Side-chain changes in a minibinder designed against a phage gp6-like connector protein

The target was the phage gp6-like head-tail connector protein from Fulvimarina.

Target sequence: MVAIDLGRTVSPVGLAEAKAWARIERGDEDEVLALLLGAASEAAESELGLAFGPRAFRLVMDEAPPDGWIAAPKRPVVSVDGVLAYDRRGEETSFDPRIHAAIAPDRASIRLSRAVFAAGANGIDVTVTAGLASEEVPAEVKQAILIAASAWFEMRLAVADGGVHTMPAEARRLLRPSRRVRL

Starting binder sequence: MLFENVDDIAEYLKEKHGYTDEEALELVFKQMDSDELEELFEFLDDAEDEEEAEEFVEDIIEELK

This is the structural model for those sequences.
Amino acid sequence: MVAIDLGRTVSPVGLAEAKAWARIERGDEDEVLALLLGAASEAAESELGLAFGPRAFRLVMDEAPPDGWIAAPKRPVVSVDGVLAYDRRGEETSFDPRIHAAIAPDRASIRLSRAVFAAGANGIDVTVTAGLASEEVPAEVKQAILIAASAWFEMRLAVADGGVHTMPAEARRLLRPSRRVRL
Amino acid sequence: MLFENVDDIAEYLKEKHGYTDEEALELVFKQMDSDELEELFEFLDDAEDEEEAEEFVEDIIEELK
């Protein structure tokens, strides 16, 4: 299975908020701080398996999973938006996601009907929307992002810029309650 | 209840029959393996009222057990 992020991370912490938190009054390094907020947000997404900002993901698979469950690349799955199956000749059939897809209660996986898999001898293409609005992101996750971005911002003065994407231990502890459960 | 998708059926099972999340999901999975899935939603879309829709769902659930 291949998962394609059709959008991008939306930092749940704004530049002005980060500047206030870190007590940065200057504007001449705003682009650097914004990049570090983005990097910290992406690192938190990767650590948690969450998407910040609801966005589309495309799931492409050749065969049905043995247990029938398809893991979403990011949680929470909000909706299944499209289900396409391709037969042996490459002919496309579109399935109504309303009746042919179910979302697991933990919103980390989906299920497709048997008819989809039966029609998908040459592959299945699913589009889902997954992610949290900024107001839905837990406060401790936002704080972890701030801690990480601020630490990396400070380190740019003393160390080469290229090696700063490791999540600090304090930030990682704040992420733990939101950590994704994996099969 | 109006049933717009298979997830609404899972919610109905939890509310009306006291199913856990896993029990409701197991039955929804059996439904999604059914040859009659499309026909079920044709009946649900055509139901006159909530009581009739619930009767259709109860009949299919019984058949899947």
């Amino acid at each position: 299975m291949v998962a394609i992020d059709l959008g991008r991370t939306v930092s749940p912490v704004g530049l002005a908020e980060a500047k206030a938190w870190a007590r940065i009054e200057r504007g001449d390094e705003d682009e650097v701080l914004a990049l570090l907020l983005g990097a910290a947000s992406e690192a938190a997404e990767s650590e948690l398996g969450l998407a910040f900002g609801p966005r589309a993901f495309r799931l492409v698979m050749d065969e049905a999973p043995p247990d029938g469950w398809i893991a979403a690349p990011k949680r929470p799955v909000v909706s299944v938006d499209g289900v396409l199956a391709y037969d042996r000749r490459g002919e496309e059939t579109s399935f109504d996601p309303r009746i042919h897809a179910a979302i697991a209660p933990d919103r980390a996986s989906i299920r497709l009907s048997r008819a989809v898999f039966a029609a998908g001898a040459n592959g299945i293409d699913v589009t889902v929307t997954a992610g949290l609005a900024s107001e839905e992101v837990p406060a401790e996750v936002k704080q972890a992002i701030l801690i990480a971005a601020s630490a990396w911002f400070e380190m740019r003065l003393a160390v080469a810029d290229g090696g700063v994407h490791t999540m600090p231990a304090e930030a990682r502890r704040l992420l733990r309650p939101s950590r994704r459960v994996r099969l | 209840m109006l049933f717009e998708n298979v997830d609404d059926i899972a919610e109905y099972l939890k509310e009306k029959h006291g199913y856990t999340d896993e029990e409701a999901l197991e039955l929804v999975f059996k439904q999604m393996d059914s040859d009659e899935l499309e026909e079920l939603f044709e009946f649900l879309d055509d139901a006159e009222d909530e009581e009739e829709a619930e009767e259709f769902v109860e009949d299919i659930i019984e058949e899947l057990k």

All structures and binding outcomes described here were computational predictions, and none was measured.

The first variant combined Asp21Pro, Asp35Glu, Glu38Arg and Asp45Glu. In the starting binder, Asp21 lay against target Pro105, Glu38 touched target Ile99 and hydrogen-bonded to His100, and Asp35 and Asp45 formed salt bridges with target Arg114 and Arg98, respectively. The set was predicted to be harmless but no improvement, so the starting sequence remained the parent. Pro21 kept the contact, Arg38 only grazed target Ile99, and both salt bridges disappeared. The binder shifted, and new contacts, including a salt bridge from its Glu26 to target Arg111, may have offset these losses.

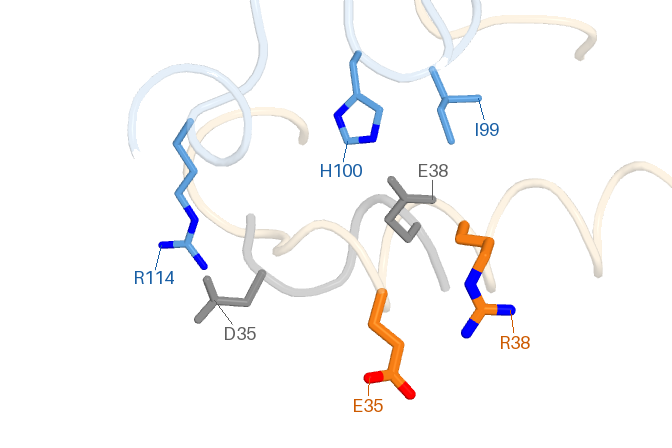
Binder changes Glu38Arg and Asp35Glu near target Ile99, His100 and Arg114, with old side chains in gray, new ones in orange and target residues in blue. Here and below, any dashes link polar atoms that lie close in one sampled model; only those that persist from model to model count as bonds in the text.

Leu25Ile altered a residue in the binder's second helix that rested on target Trp69 and Pro105. Predicted binding was essentially unchanged, and the parent sequence was kept. Isoleucine reached the same two residues, as might be expected of an equally large hydrophobic side chain.

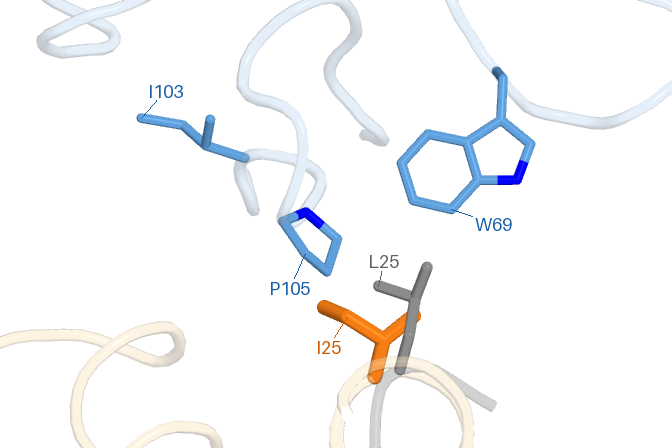
Binder Leu25Ile with target Trp69, Ile103 and Pro105.

The next variant carried Leu2Phe, Leu25Met, Met32Ile and Phe41Met. Binder Leu2 had no lasting contact, Leu25 touched target Trp69 and Pro105, and Phe41 touched target Ile99. Met32, in a binder loop, lay across target His100, Ala101, Ala102, Leu112 and Ser113 and made a backbone hydrogen bond with Arg114. These changes were predicted to be neutral and were not retained. Phe2 and Ile32 made no stable contact, while Met25 met target Trp69, Ala102 and Arg111, and Met41 stayed on Ile99. In the shifted pose, binder Phe29 took over part of the surface vacated by Met32, which probably compensated.

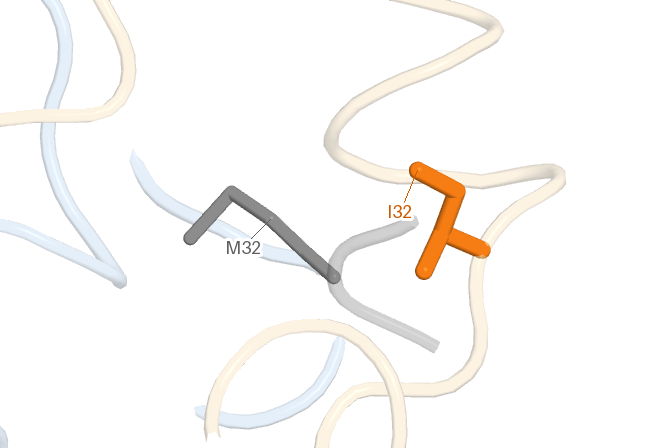
Binder Met32Ile, with the earlier binder overlaid on the variant's pose and no target residue near enough to draw.

Met32Gly removed that broadly contacting side chain and was paired with Asp35Glu, at the salt bridge to target Arg114. Again, predicted binding hardly moved, and the parent sequence stood. Gly32 only brushed target Arg114 and Ala115, and Glu35 lost the bridge. The binder repositioned so that Phe29 covered target His100, Ala101 and Ser113, suggesting that either Met32 or Phe29 could fill this patch.

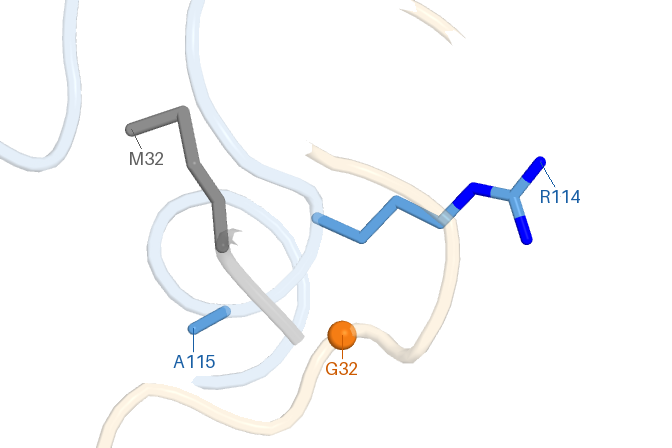
Binder Met32Gly beside target Arg114 and Ala115, with the earlier binder overlaid on the variant's pose.

Met32Trp, tested alone, put a large ring where methionine had lain across the target patch around Ala101 and Leu112. It was predicted to weaken binding and was dropped. No reliable bound arrangement emerged. Since smaller residues had been tolerated here in combination with other changes, the rigid indole may have been too bulky.

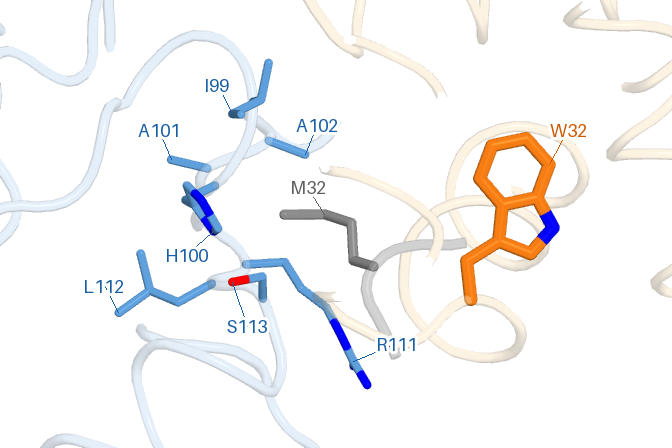
Binder Met32Trp overlaid on the earlier pose, with target Ile99 to Ala102 and Arg111 to Ser113.

Glu38Gln and Phe41Leu changed two residues in the binder's third helix that touched target Ile99, with Glu38 also hydrogen-bonding to His100. The pair was predicted to be harmful and was discarded. The complex could not be modelled with confidence, and the cause was unclear, particularly as earlier variants had accommodated Arg38 and Met41.

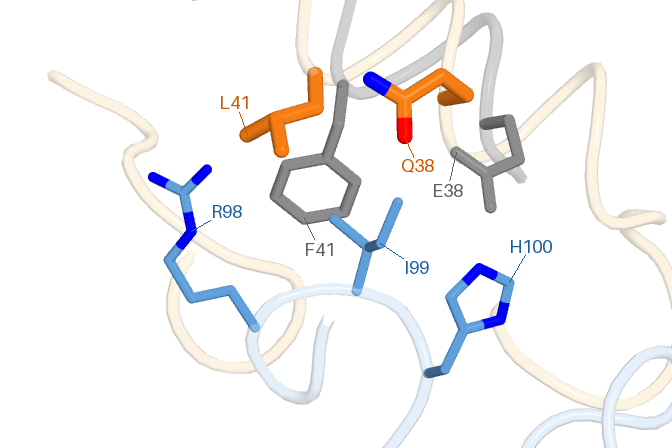
Binder Phe41Leu and Glu38Gln with target Arg98, Ile99 and His100.

Phe41Lys replaced the binder's aromatic contact with target Ile99 by a flexible, positively charged side chain. This change was predicted to strengthen binding, and the variant became the parent sequence. Lys41 still touched target Ile99, presumably through its hydrocarbon stem. Binder Leu40 joined that contact, and Asp33 gained a salt bridge to target Arg111 and a hydrogen bond to the Arg114 backbone. Some contacts were lost, including that of binder Leu25 with target Trp69. The benefit may have come from this rearrangement, since the lysine itself found no new partner.

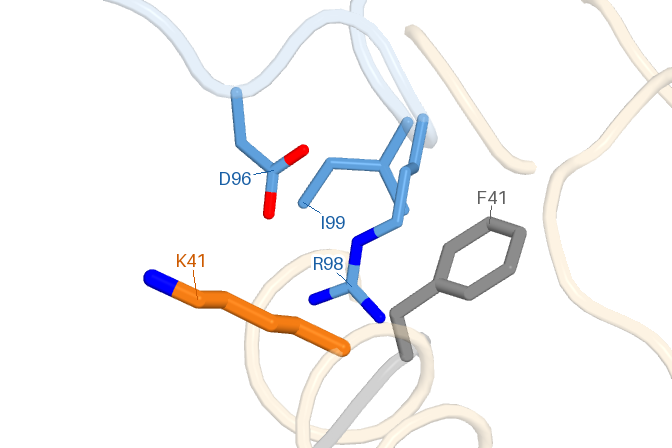
Binder Phe41Lys with target Asp96, Arg98 and Ile99.

Phe29Trp, Leu37Lys, Leu40Phe and Lys41Phe were then introduced together. In the parent sequence, Phe29 touched target Trp69 and Arg111, and the other three residues clustered on target Ile99. The combination was predicted to weaken binding greatly and was rejected. With no dependable pose, no single change could be blamed, although added bulk and a charge within the hydrophobic cluster were plausible causes.

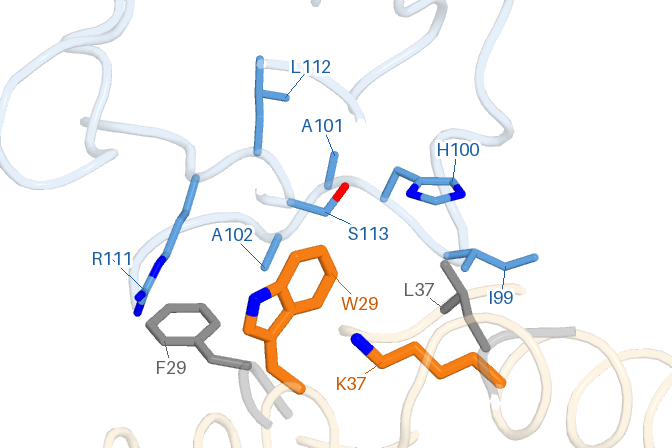
Binder Phe29Trp and Leu37Lys with target Ile99 to Ala102 and Arg111 to Ser113.

Leu25Ile was tried on the Lys41 parent sequence, where binder Leu25 contacted only target Pro105. Here it was predicted to be very harmful and was not kept. The model gave no trustworthy placement, and the contacts did not explain why. The contrast with its earlier neutral result indicated that the effect depended on the rest of the binder.

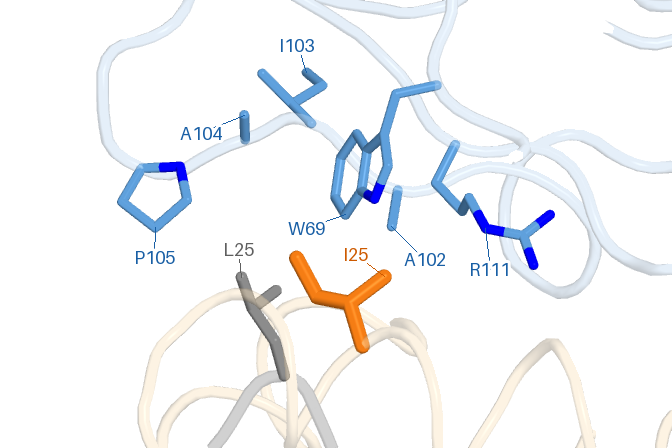
Binder Leu25Ile with target Trp69, Ala102 to Pro105 and Arg111.

Another variant joined Asp7Ala with Leu37Trp. Asp7, in the binder's first helix, touched target Ala102 and Ile103 and hydrogen-bonded to the Ile103 backbone, while Leu37 lay on target Ile99. A large weakening of binding was predicted, leaving the parent sequence in place. No convincing complex was obtained. Alanine cannot make a side-chain hydrogen bond and tryptophan may have crowded the interface, but the two effects were not separated.

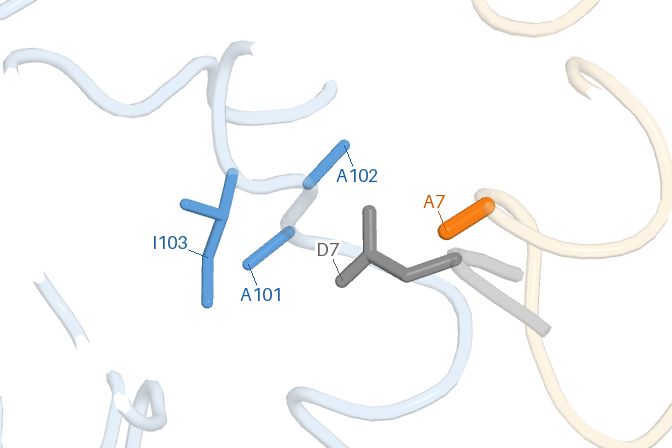
Binder Asp7Ala with target Ala101, Ala102 and Ile103.

Asp7Asn, Ile9Val, Asp21Phe and Lys41Phe followed. Binder Asp7 held the hydrogen bond to the target Ile103 backbone, Ile9 had no persistent target contact, Asp21 touched target Pro105, and Lys41 touched target Ile99. Together the changes were predicted to strengthen binding greatly, and all four entered the parent sequence. Asn7 preserved the hydrogen bond, Val9 remained out of contact, and the restored Phe41 lay on target Ile99. Phe21 covered both Trp69 and Pro105 of the target, and as the pose shifted, binder Leu25 reached target Trp69 and Ala102. An aromatic ring probably suited the tryptophan and proline better than a carboxylate did, though no variant isolated its contribution.

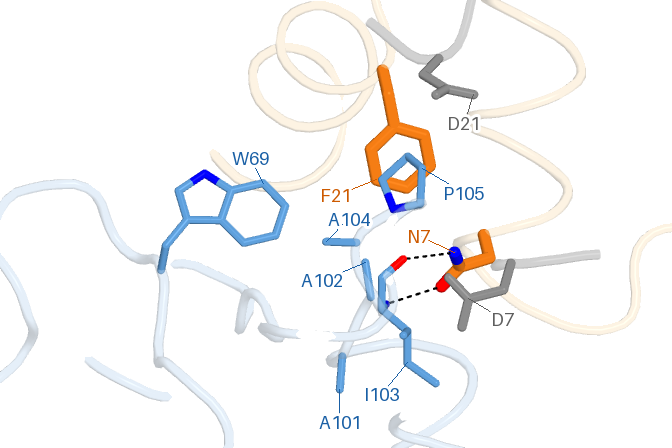
Binder Asp7Asn and Asp21Phe with target Trp69 and Ala101 to Pro105.

Phe29Ile and Phe41Asp replaced two aromatic residues of the binder. Phe29 now spanned target His100 to Ala102 and Arg111 to Ser113, with a backbone hydrogen bond to Arg114, while Phe41 rested on target Ile99. The variant was predicted to be harmful and was set aside. In an altered pose, Ile29 touched only target Trp69 and Arg111, and binder Phe21 left Trp69. Asp41 kept its contact with target Ile99 and formed a salt bridge with Arg98, but sat near the like-charged Asp96. Reduced packing and charge repulsion may both have contributed.

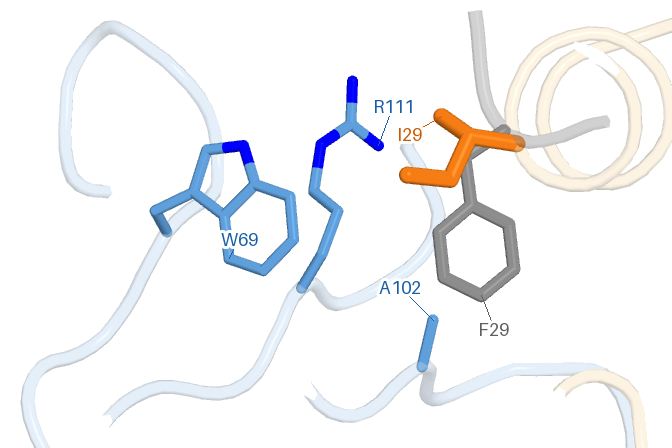
Binder Phe29Ile with target Trp69, Ala102 and Arg111, the earlier binder being overlaid on the variant's pose.

A further variant comprised Asn7Leu, Phe21Ile, Phe29Asn and Glu38Ala. Binder Asn7 and Glu38 hydrogen-bonded to target Ile103 and His100, respectively, Phe21 covered target Trp69 and Pro105, and Phe29 filled the patch around target Ala101 and Leu112. These changes were predicted to be very harmful and were abandoned. The binder had no well-defined position, likely because two hydrogen-bonding groups and two aromatic rings were removed at once.

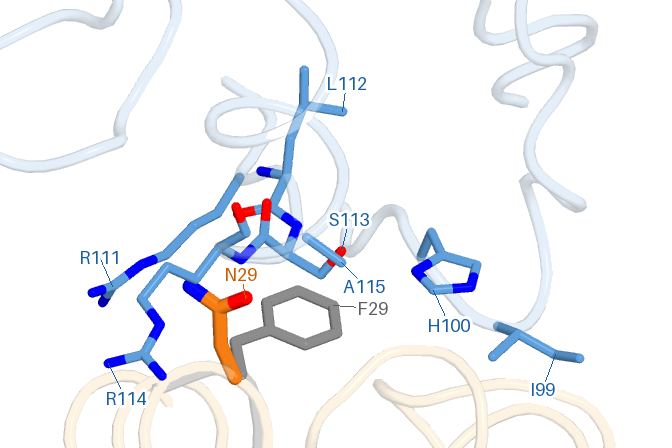
Binder Phe29Asn overlaid on the earlier pose, with target Ile99, His100 and Arg111 to Ala115.

Glu22Gln and Leu25Asp both fell in the binder's second helix. Glu22 made only glancing contact with target Trp69 and Arg111, whereas Leu25 packed against both and against Ala102. The pair was predicted to weaken binding sharply, so the parent sequence was retained. Gln22 had no stable contact, and Asp25 formed a salt bridge with target Arg111 but left Trp69 and Ala102. Binder Glu26 lost its own bridge to that arginine, and Phe29 lost its hold on target Leu112 and Arg114. The new ion pair apparently could not replace hydrophobic packing.

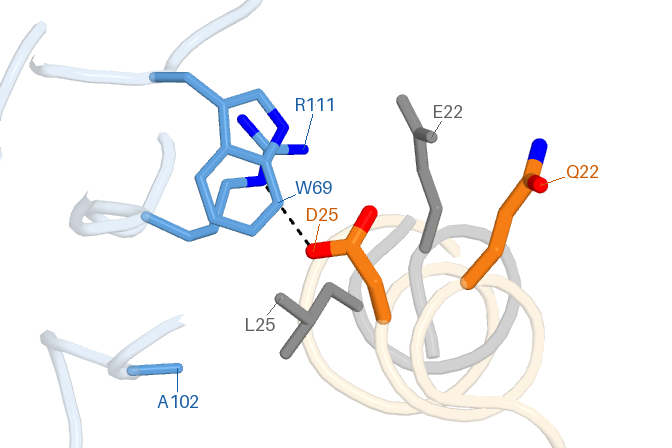
Binder Leu25Asp and Glu22Gln with target Trp69, Ala102 and Arg111.

Leu25Ile was next combined with Lys30Glu. Binder Leu25 touched target Trp69, Ala102 and Arg111, and Lys30 made a backbone hydrogen bond to target Arg114. This pair was predicted to be helpful and was adopted into the parent sequence. Ile25 kept the leucine's partners, and Glu30 formed a salt bridge with target Arg111 in place of binder Glu26, which now packed against that arginine. Binder Glu22 also settled onto target Trp69. Reversing a positive charge near two target arginines was a plausible source of the gain, but Lys30Glu was not tested alone.

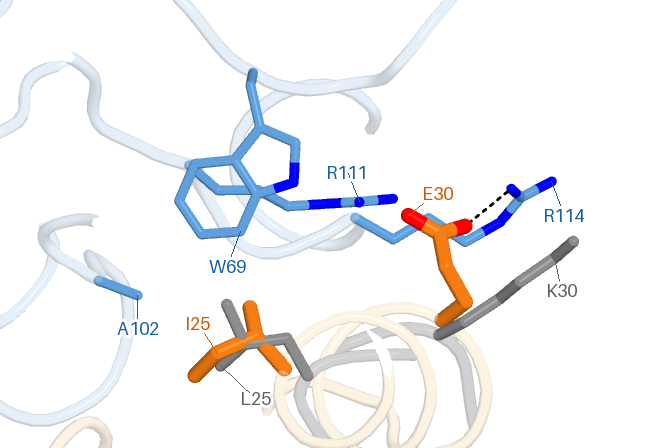
Binder Leu25Ile and Lys30Glu with target Trp69, Ala102, Arg111 and Arg114.

Phe29Trp, on its own, enlarged the binder ring that spanned target His100 to Ala102 and Arg111 to Ser113. It was predicted to weaken binding substantially and was not adopted. Trp29 retained this packing and added a hydrogen bond to the target Ile99 backbone, but the backbone bond with Arg114 was lost. Binder Ile25 also parted from target Trp69 and Arg111, suggesting that the larger ring disturbed the fit of the surrounding helix.

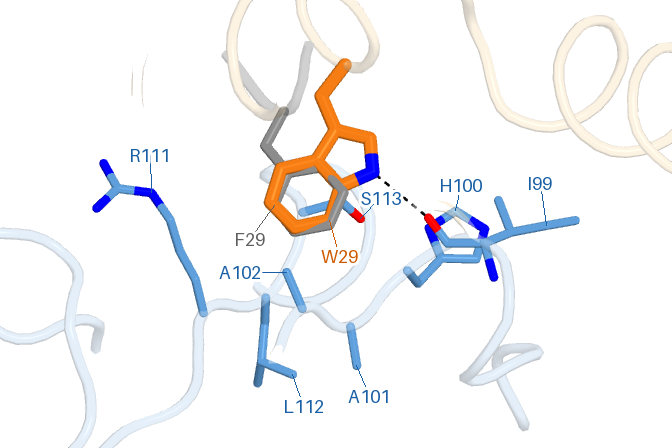
Binder Phe29Trp with target Ile99 to Ala102 and Arg111 to Ser113.

The best design overall therefore differed from the start by Asp7Asn, Ile9Val, Asp21Phe, Leu25Ile and Lys30Glu. It was predicted to bind much more strongly than the starting binder, with a confidently modelled interface.

Final binder sequence: MLFENVNDVAEYLKEKHGYTFEEAIELVFEQMDSDELEELFEFLDDAEDEEEAEEFVEDIIEELK

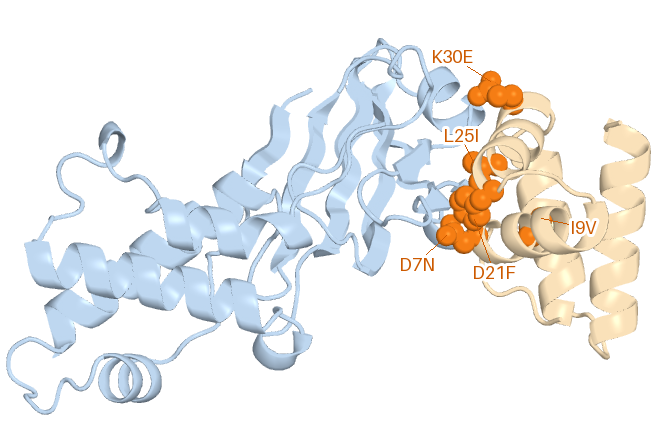
The final complex, with the target in pale blue, the binder in pale orange and side chains that differ from the start as orange spheres.

The predictions favored a hydrophobic face on the binder's second helix, with phenylalanine at 21 over target Trp69 and Pro105, an aliphatic residue at 25 against Trp69 and Ala102, and phenylalanine at 29 across His100 to Ala102 and Arg111 to Ser113. Around this face, the best model had Glu30 paired with target Arg111, Asp45 paired with target Arg98, and Asn7 and Glu38 hydrogen-bonded to the target Ile103 backbone and His100, respectively. Binder residues 4 and 6 held target Arg98 through backbone bonds. Position 41 suited a side chain with enough hydrocarbon to cover target Ile99, such as phenylalanine or lysine, although this alone did not guarantee a good outcome.

The predictions disfavored tryptophan at binder positions 29 and 32. On the evidence of combined changes, they also argued against smaller residues at 29, aspartate at 25 or 41, and loss of the hydrogen-bonding group at 7. Salt bridges appeared useful when added beside the hydrophobic face rather than at its expense, and even a change as conservative as Leu25Ile had to be judged within its parent sequence.